Designing a minibinder against a cyanobacterial ADP-ribose pyrophosphatase

A leucine sits beside a glutamate on a loop of ADP-ribose pyrophosphatase from Cyanophyceae, placing a greasy side chain next to a charged one. This loop and nearby strands form the site for a helical binder of 74 residues. All structures and binding outcomes here are computer predictions, not measurements.

Target, possibly one domain of the enzyme: MTNTIALSKSLPIVQWEKFFDQFSGDNRGRHIAIEIIDSELGDQELIKNAPLLAMIYDRPDKGNSLAIEVGKDQMNYAHTVDSPTEISTAQNASGDIVAIWIADAAGRKTLVKLEA

Starting binder: MTKFRRKIFKIIEKSSLGGYSEEEKLEMVNFLINYYVYHKGGKFEKKEEILKELEKIINSENIEELFEEYKKNR

Folding the sequences together gives this model.
């Protein structure tokens, strides 16, 4: 085994807003990659390496979306996942989150990879 | 190649980019999708509307410079 990542854990939907608020605070400045996996669009790398600014879940009465914002002091780029249906995390052996998977209602997946 | 991606390929063939090699035109399909997905920031339209947007992108004056930059990063 080259990486002792624990298997992913699905986040209950009721926890998404609070989880991402805390996650953003704890991980601001960590470098991330963003990739989309879709049967029609193919695998598309959107961000190779950029510092995380925030991940923000807007509950259904706010638009039901997950925003992924990157930038040092100001937002340089944002990617929005519309209507997420499942969100899970992958953790390494130390319990650090190293990836977040987001499935959406369109059948598309978004992968956020975090650097140590 | 999916039906959606074949439609993009045909748009490239009918455009000013149609003179590129077959291999480069196949690579252009992925380039155009990547460009679209990046600039929409996740706010994707229906397939037919995506194709219309890709046609606009193909007709932009700097498309060949963007494609060369894409190739450098792949």
């Amino acid at each position: 085994m080259t990486n002792t990542i624990a298997l992913s854990k699905s986040l209950p939907i009721v926890q998404w807003e609070k989880f991402f608020d805390q996650f953003s605070g704890d991980n601001r400045g960590r470098h991330i990659a963003i990739e989309i996996i879709d049967s029609e669009l193919g695998d598309q790398e959107l961000i190779k390496n950029a510092p995380l600014l925030a991940m923000i879940y807007d509950r259904p009465d706010k638009g039901n979306s997950l925003a992924i914002e990157v930038g040092k002091d100001q937002m340089n780029y944002a990617h929005t996942v519309d209507s997420p249906t499942e969100i899970s995390t992958a953790q390494n052996a130390s319990g650090d989150i190293v990836a977040i998977w987001i499935a959406d209602a369109a059948g598309r997946k978004t992968l956020v990879k975090l650097e140590a | 190649m999916t039906k959606f991606r074949r439609k993009i390929f045909k748009i490239i063939e009918k455009s000013s980019l149609g003179g590129y090699s077959e291999e480069e035109k196949l690579e252009m399909v992925n380039f155009l999708i990547n460009y679209y997905v990046y600039h929409k920031g996740g706010k994707f339209e229906k397939k037919e509307e995506i194709l219309k947007e890709l046609e606009k992108i193909i007709n932009s004056e700097n498309i060949e410079e963007l494609f060369e930059e894409y190739k450098k990063n792949r």

Every substitution is made in the binder, on the best design so far, and is judged against that design.

1. Q: What does changing tyrosine 70 to tryptophan do? A: Computed binding is about the same. Neither ring makes steady target contact from this spot in helix 4. Elsewhere, binder Asn30 loses its hydrogen bond to target Gln44 at no evident cost. The starting design stays.

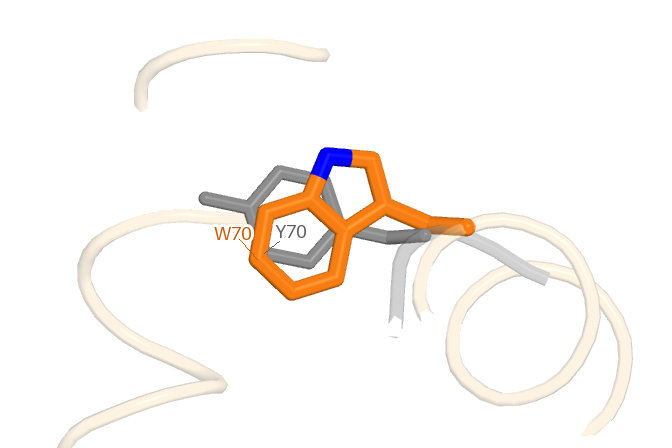
Tyrosine 70 to tryptophan, with the old side chain gray and the new orange; target residues, blue in close-ups, are too distant to appear. These views use one predicted model apiece and draw its polar contacts as dashes; a bond that most other predictions lack is treated as absent in the text.

2. Q: What about phenylalanine 4 to tyrosine with phenylalanine 44 to tryptophan? A: The pair is predicted to weaken binding greatly, leaving no reliable placement. Phe4, in helix 1, rested against target Glu40 and Leu41, and loop residue Phe44 against target Ile36 and Arg108. Either larger, more polar ring might fit poorly. Neither is kept.

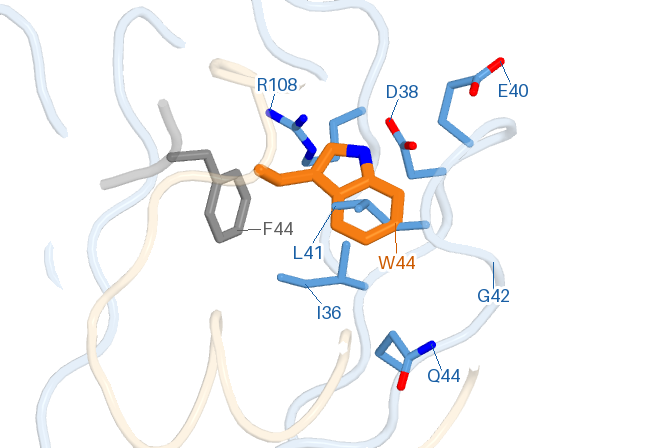
Phenylalanine 44 to tryptophan, overlaid on the earlier pose, near target Ile36, Leu41 and Arg108.

3. Q: How does glycine 42 to alanine fare? A: Computed binding falls sharply, and the binder's position becomes uncertain. Gly42 only grazed target His79 and Thr80, so lost contacts explain little. Its loop may need a backbone shape that glycine adopts more easily. Glycine stays.

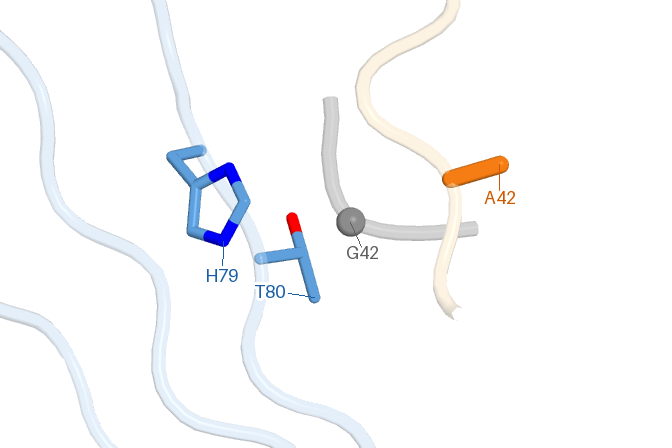
Glycine 42 to alanine, overlaid on the earlier pose, near target His79 and Thr80.

4. Q: What follows from threonine 2 to isoleucine with arginine 5 to serine? A: The modelled interface deteriorates severely, with no dependable arrangement. Thr2, ahead of helix 1, brushed target Ser39 and Glu40, while Arg5 hydrogen-bonded to the backbone of target Leu41. Serine may be too short for that bond, though isoleucine could also be responsible. Both are dropped.

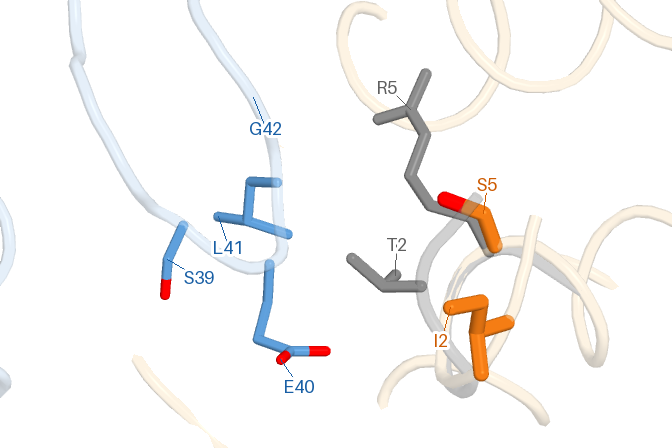
Threonine 2 to isoleucine and arginine 5 to serine, overlaid on the earlier pose, beside target Ser39, Glu40 and Leu41.

5. Q: And tyrosine 38 to phenylalanine with phenylalanine 44 to methionine? A: This variant is predicted to bind far more weakly and cannot be placed confidently. Tyr38, in helix 2, lay against target Leu46 and Tyr77, with a backbone hydrogen bond to the latter. Losing its hydroxyl and losing the ring at 44 cannot be assessed separately here. Neither carries forward.

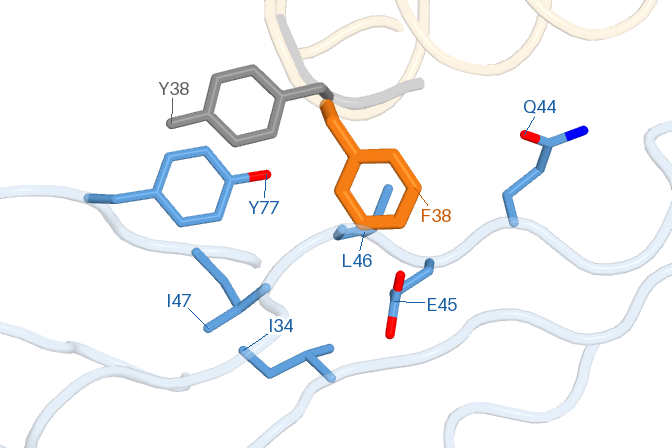
Tyrosine 38 to phenylalanine, overlaid on the earlier pose, near target Leu46, Ile47 and Tyr77.

6. Q: What happens with lysine 43 to asparagine and phenylalanine 44 to tyrosine? A: Computed binding drops steeply, and no trustworthy complex emerges. Lys43 had only slight contact with target Thr80. The pair removes a positive charge from the binder loop and adds a hydroxyl to the ring that met target Ile36 and Arg108; either could matter. Both are discarded.

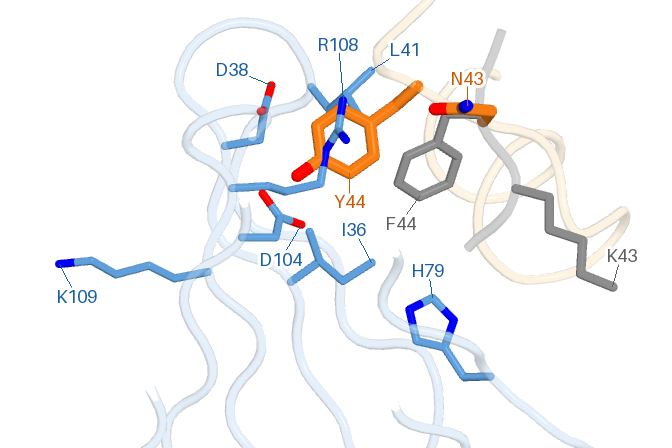
Lysine 43 to asparagine and phenylalanine 44 to tyrosine, overlaid on the earlier pose, near target Ile36, His79 and Arg108.

7. Q: What comes of phenylalanine 4 to glutamate with glycine 42 to alanine? A: Predicted binding is much weaker, with the docking unresolved. Glutamate would bring negative charge to where Phe4 met target Glu40 and Leu41, a plausible mismatch. However, Ala42 alone caused a large drop, so this says little about position 4. The pair is set aside.

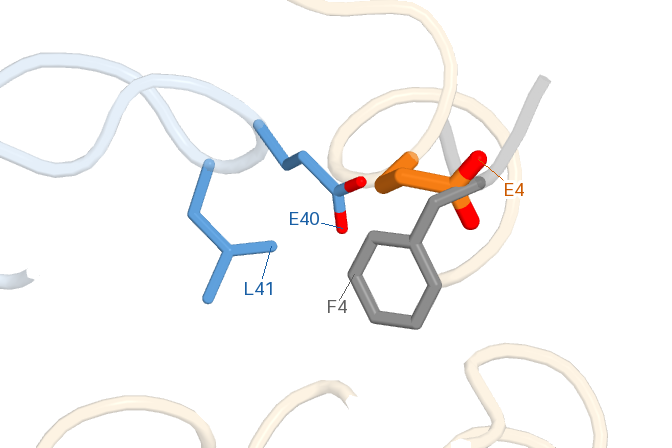
Phenylalanine 4 to glutamate, beside target Glu40 and Leu41.

8. Q: How about lysine 43 to glutamate with phenylalanine 44 to tyrosine? A: The modelled interface deteriorates badly and has no settled geometry. Reversing the charge beside target Thr80 could repel nearby target Asp82. Yet Tyr44 is shared with variant 6 and might explain both results. Neither is retained.

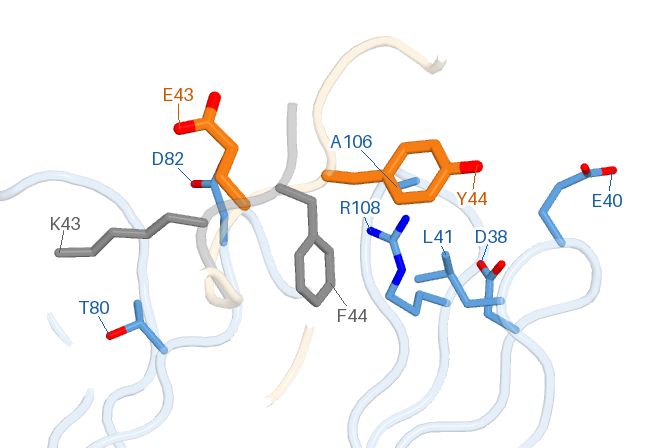
Lysine 43 to glutamate and phenylalanine 44 to tyrosine, overlaid on the earlier pose, near target Thr80, Asp82 and Arg108.

9. Q: What is the effect of tyrosine 38 to glutamine? A: It is predicted to weaken binding drastically, leaving the binder's placement in doubt. Glutamine can still form hydrogen bonds but lacks the broad ring that covered target Leu46 and Tyr77, which suggests that this packing matters. Tyrosine stays.

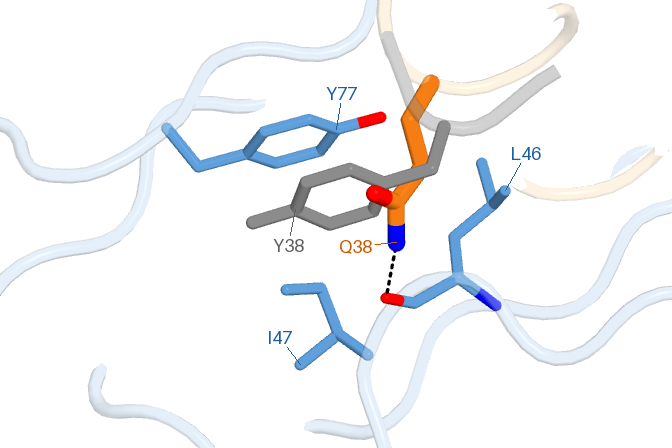
Tyrosine 38 to glutamine, near target Leu46, Ile47 and Tyr77.

10. Q: Where does phenylalanine 4 to valine lead? A: Computed binding goes down. Valine still touches target Glu40 but no longer Leu41, probably because it is too short. Binder Thr2 gains contacts with Glu40, while binder Lys47 stops packing there and binder Asn30 and Asn34 lose hydrogen bonds to target Gln44. Phenylalanine stays.

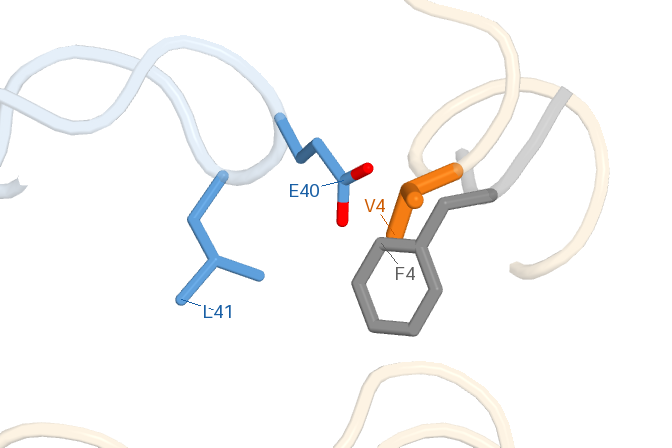
Phenylalanine 4 to valine, beside target Glu40 and Leu41.

11. Q: What does threonine 2 to serine do? A: It is predicted to strengthen binding. Where threonine only skimmed the target loop, serine nestles against target Glu40 and hydrogen-bonds to its backbone. Shedding a methyl group may make that approach easier. This variant becomes the best design so far.

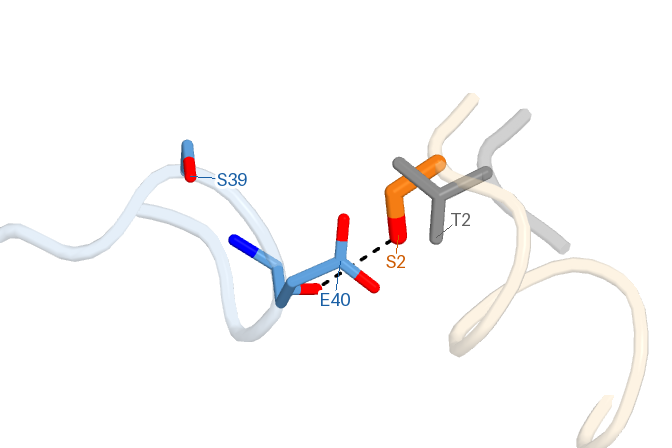
Threonine 2 to serine, beside target Ser39 and Glu40.

12. Q: What about asparagine 34 to aspartate with phenylalanine 44 to glutamate? A: The variant is predicted to bind much more weakly, without a credible pose. Asn34, in helix 2, hydrogen-bonded to target Gln44 and the backbone of Glu45, and aspartate lacks its donor group. Glu44 puts charge where the ring now met target Leu41 and Arg108. Either could hurt, and both are dropped.

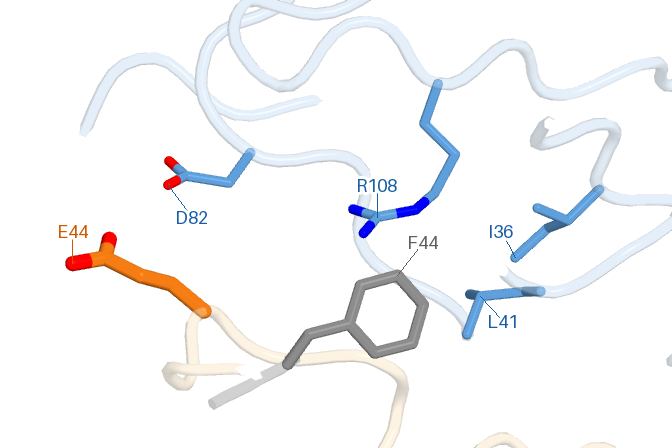
Phenylalanine 44 to glutamate, overlaid on the earlier pose, near target Ile36, Leu41 and Arg108.

13. Q: How do glycine 41 to alanine and lysine 47 to arginine fare together? A: Computed binding plunges, and the complex is poorly defined. Loop residue Gly41 made a backbone-to-backbone hydrogen bond with target Thr80, and Lys47, in helix 3, a salt bridge with target Glu40. Arginine preserves the charge, making alanine a tempting but unconfirmed suspect. Neither is kept.

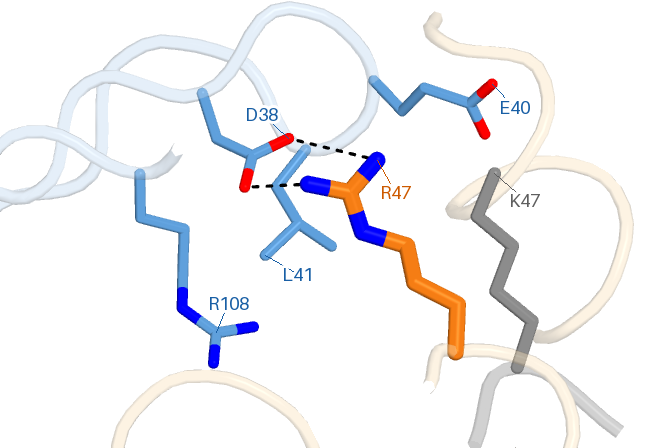
Lysine 47 to arginine, near target Asp38, Glu40 and Leu41.

14. Q: What happens with valine 37 to isoleucine? A: The modelled interface improves. From helix 2, valine reached only target Leu46, whereas isoleucine also meets target Ile36 and Gln44. Its extra carbon seems to fill spare room against the strands. Binder Tyr38 also gains contact with target Lys72. Ile37 joins Ser2 in the best design so far.

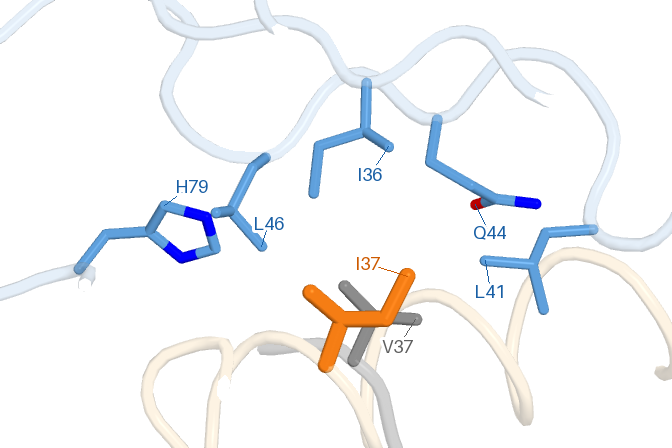
Valine 37 to isoleucine, among target Ile36, Gln44 and Leu46.

15. Q: And methionine 28 to leucine? A: Predicted binding is essentially unchanged. Neither hydrophobic side chain makes lasting target contact from this part of helix 2. Methionine stays.

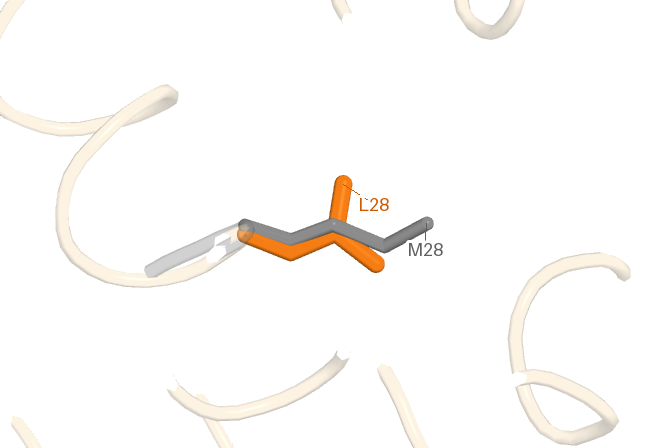
Methionine 28 to leucine, with no target residue close enough to draw.

16. Q: What follows from phenylalanine 4 to lysine? A: Computed binding goes down a long way, and no convincing placement remains. Target Glu40 might seem to invite a positive charge, but Phe4 was resting on target Leu41. As with valine, the result suggests a need for a broad hydrophobic surface. Phenylalanine stays.

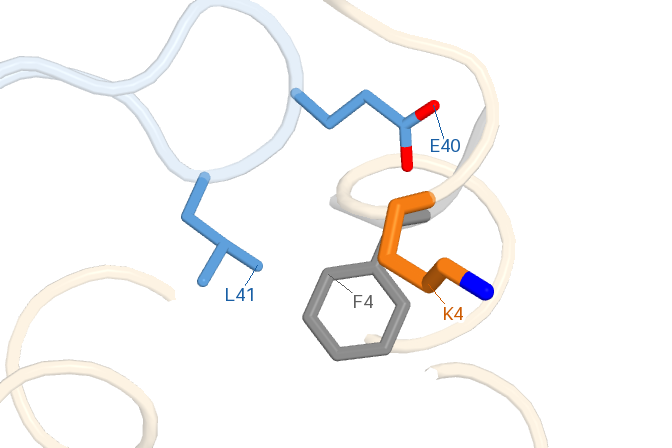
Phenylalanine 4 to lysine, beside target Glu40 and Leu41.

17. Q: What comes of leucine 54 to isoleucine? A: Predicted binding weakens greatly, though neither residue steadily touches the target. Binder Arg5, Tyr38 and Phe44 lose packing on target Glu40, Lys72 and Leu41 respectively, while binder Phe4 and Lys47 gain it on Glu40. These shifts do not clearly explain the drop; branching nearer the backbone may disturb helix 3. Leucine stays.

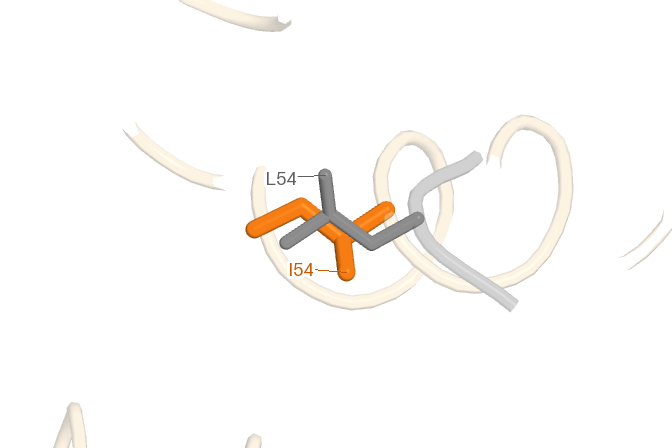
Leucine 54 to isoleucine, with no target residue close enough to draw.

18. Q: What is the effect of phenylalanine 44 to leucine? A: Computed binding holds roughly level. Leucine keeps contact with target Arg108 but not Leu41, and binder Lys43 now packs against target Thr80. An aromatic ring is apparently dispensable here. The best design so far is unchanged.

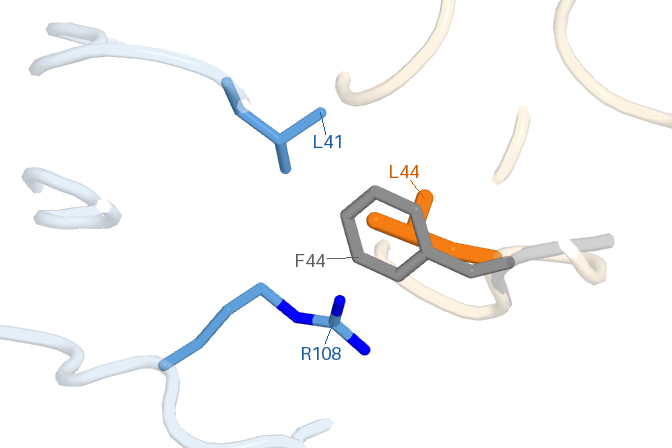
Phenylalanine 44 to leucine, near target Leu41 and Arg108.

19. Q: What about lysine 43 to arginine with phenylalanine 44 to isoleucine? A: This variant is predicted to bind more tightly. Lysine hardly reached target Thr80, but arginine lies against it and forms a salt bridge with target Asp82. Isoleucine keeps the contacts with target Leu41 and Arg108, and binder Lys47 regains packing on target Glu40. The salt bridge is a plausible cause, but neither substitution is tested alone. Both are kept.

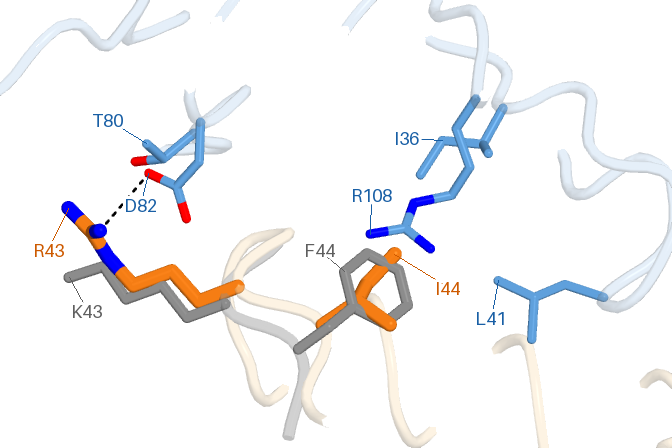
Lysine 43 to arginine and phenylalanine 44 to isoleucine, near target Leu41, Thr80, Asp82 and Arg108.

The best design overall carries Ser2, Ile37, Arg43 and Ile44. It has a confidently modelled interface and is predicted to bind far more tightly than the starting design.

Final binder: MSKFRRKIFKIIEKSSLGGYSEEEKLEMVNFLINYYIYHKGGRIEKKEEILKELEKIINSENIEELFEEYKKNR

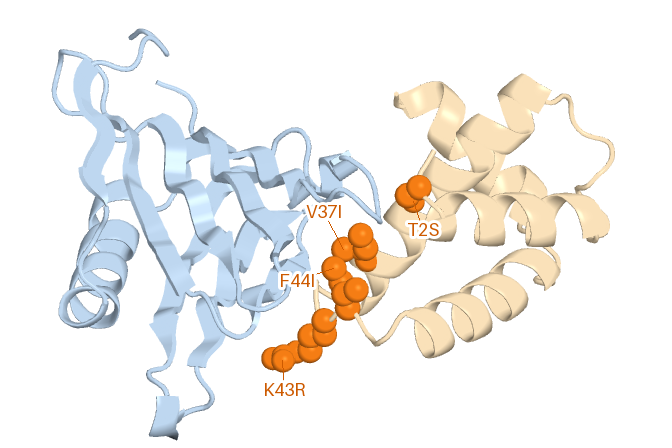
The final complex, with the target pale blue, the binder pale orange and the substituted side chains as orange spheres.

At the target's Glu40 and Leu41, the predictions favor a small hydrogen-bonding serine at binder position 2 and phenylalanine, rather than valine or lysine, at 4. Binder Arg5 bonds to this loop's backbone and Lys47 pairs with Glu40, although neither is tested alone.

Along the target's strands, they favor isoleucine at binder position 37, against Ile36, Gln44 and Leu46, and tyrosine at 38, against Lys72 and Tyr77. Binder Ile33 adds packing, while Asn34 and the backbones of Gly41 and Asn73 supply hydrogen bonds. In the binder loop, the favored combination is arginine at 43, facing target Asp82, with a compact hydrophobic residue at 44, against target Leu41 and Arg108.

The predictions argue against alanine at binder position 42, glutamine at 38 and isoleucine at 54, even though that last position makes no steady target contact. Alanine at 41 and tryptophan, tyrosine, methionine or glutamate at 44 also warrant caution, but their poor computed binding comes only from paired substitutions.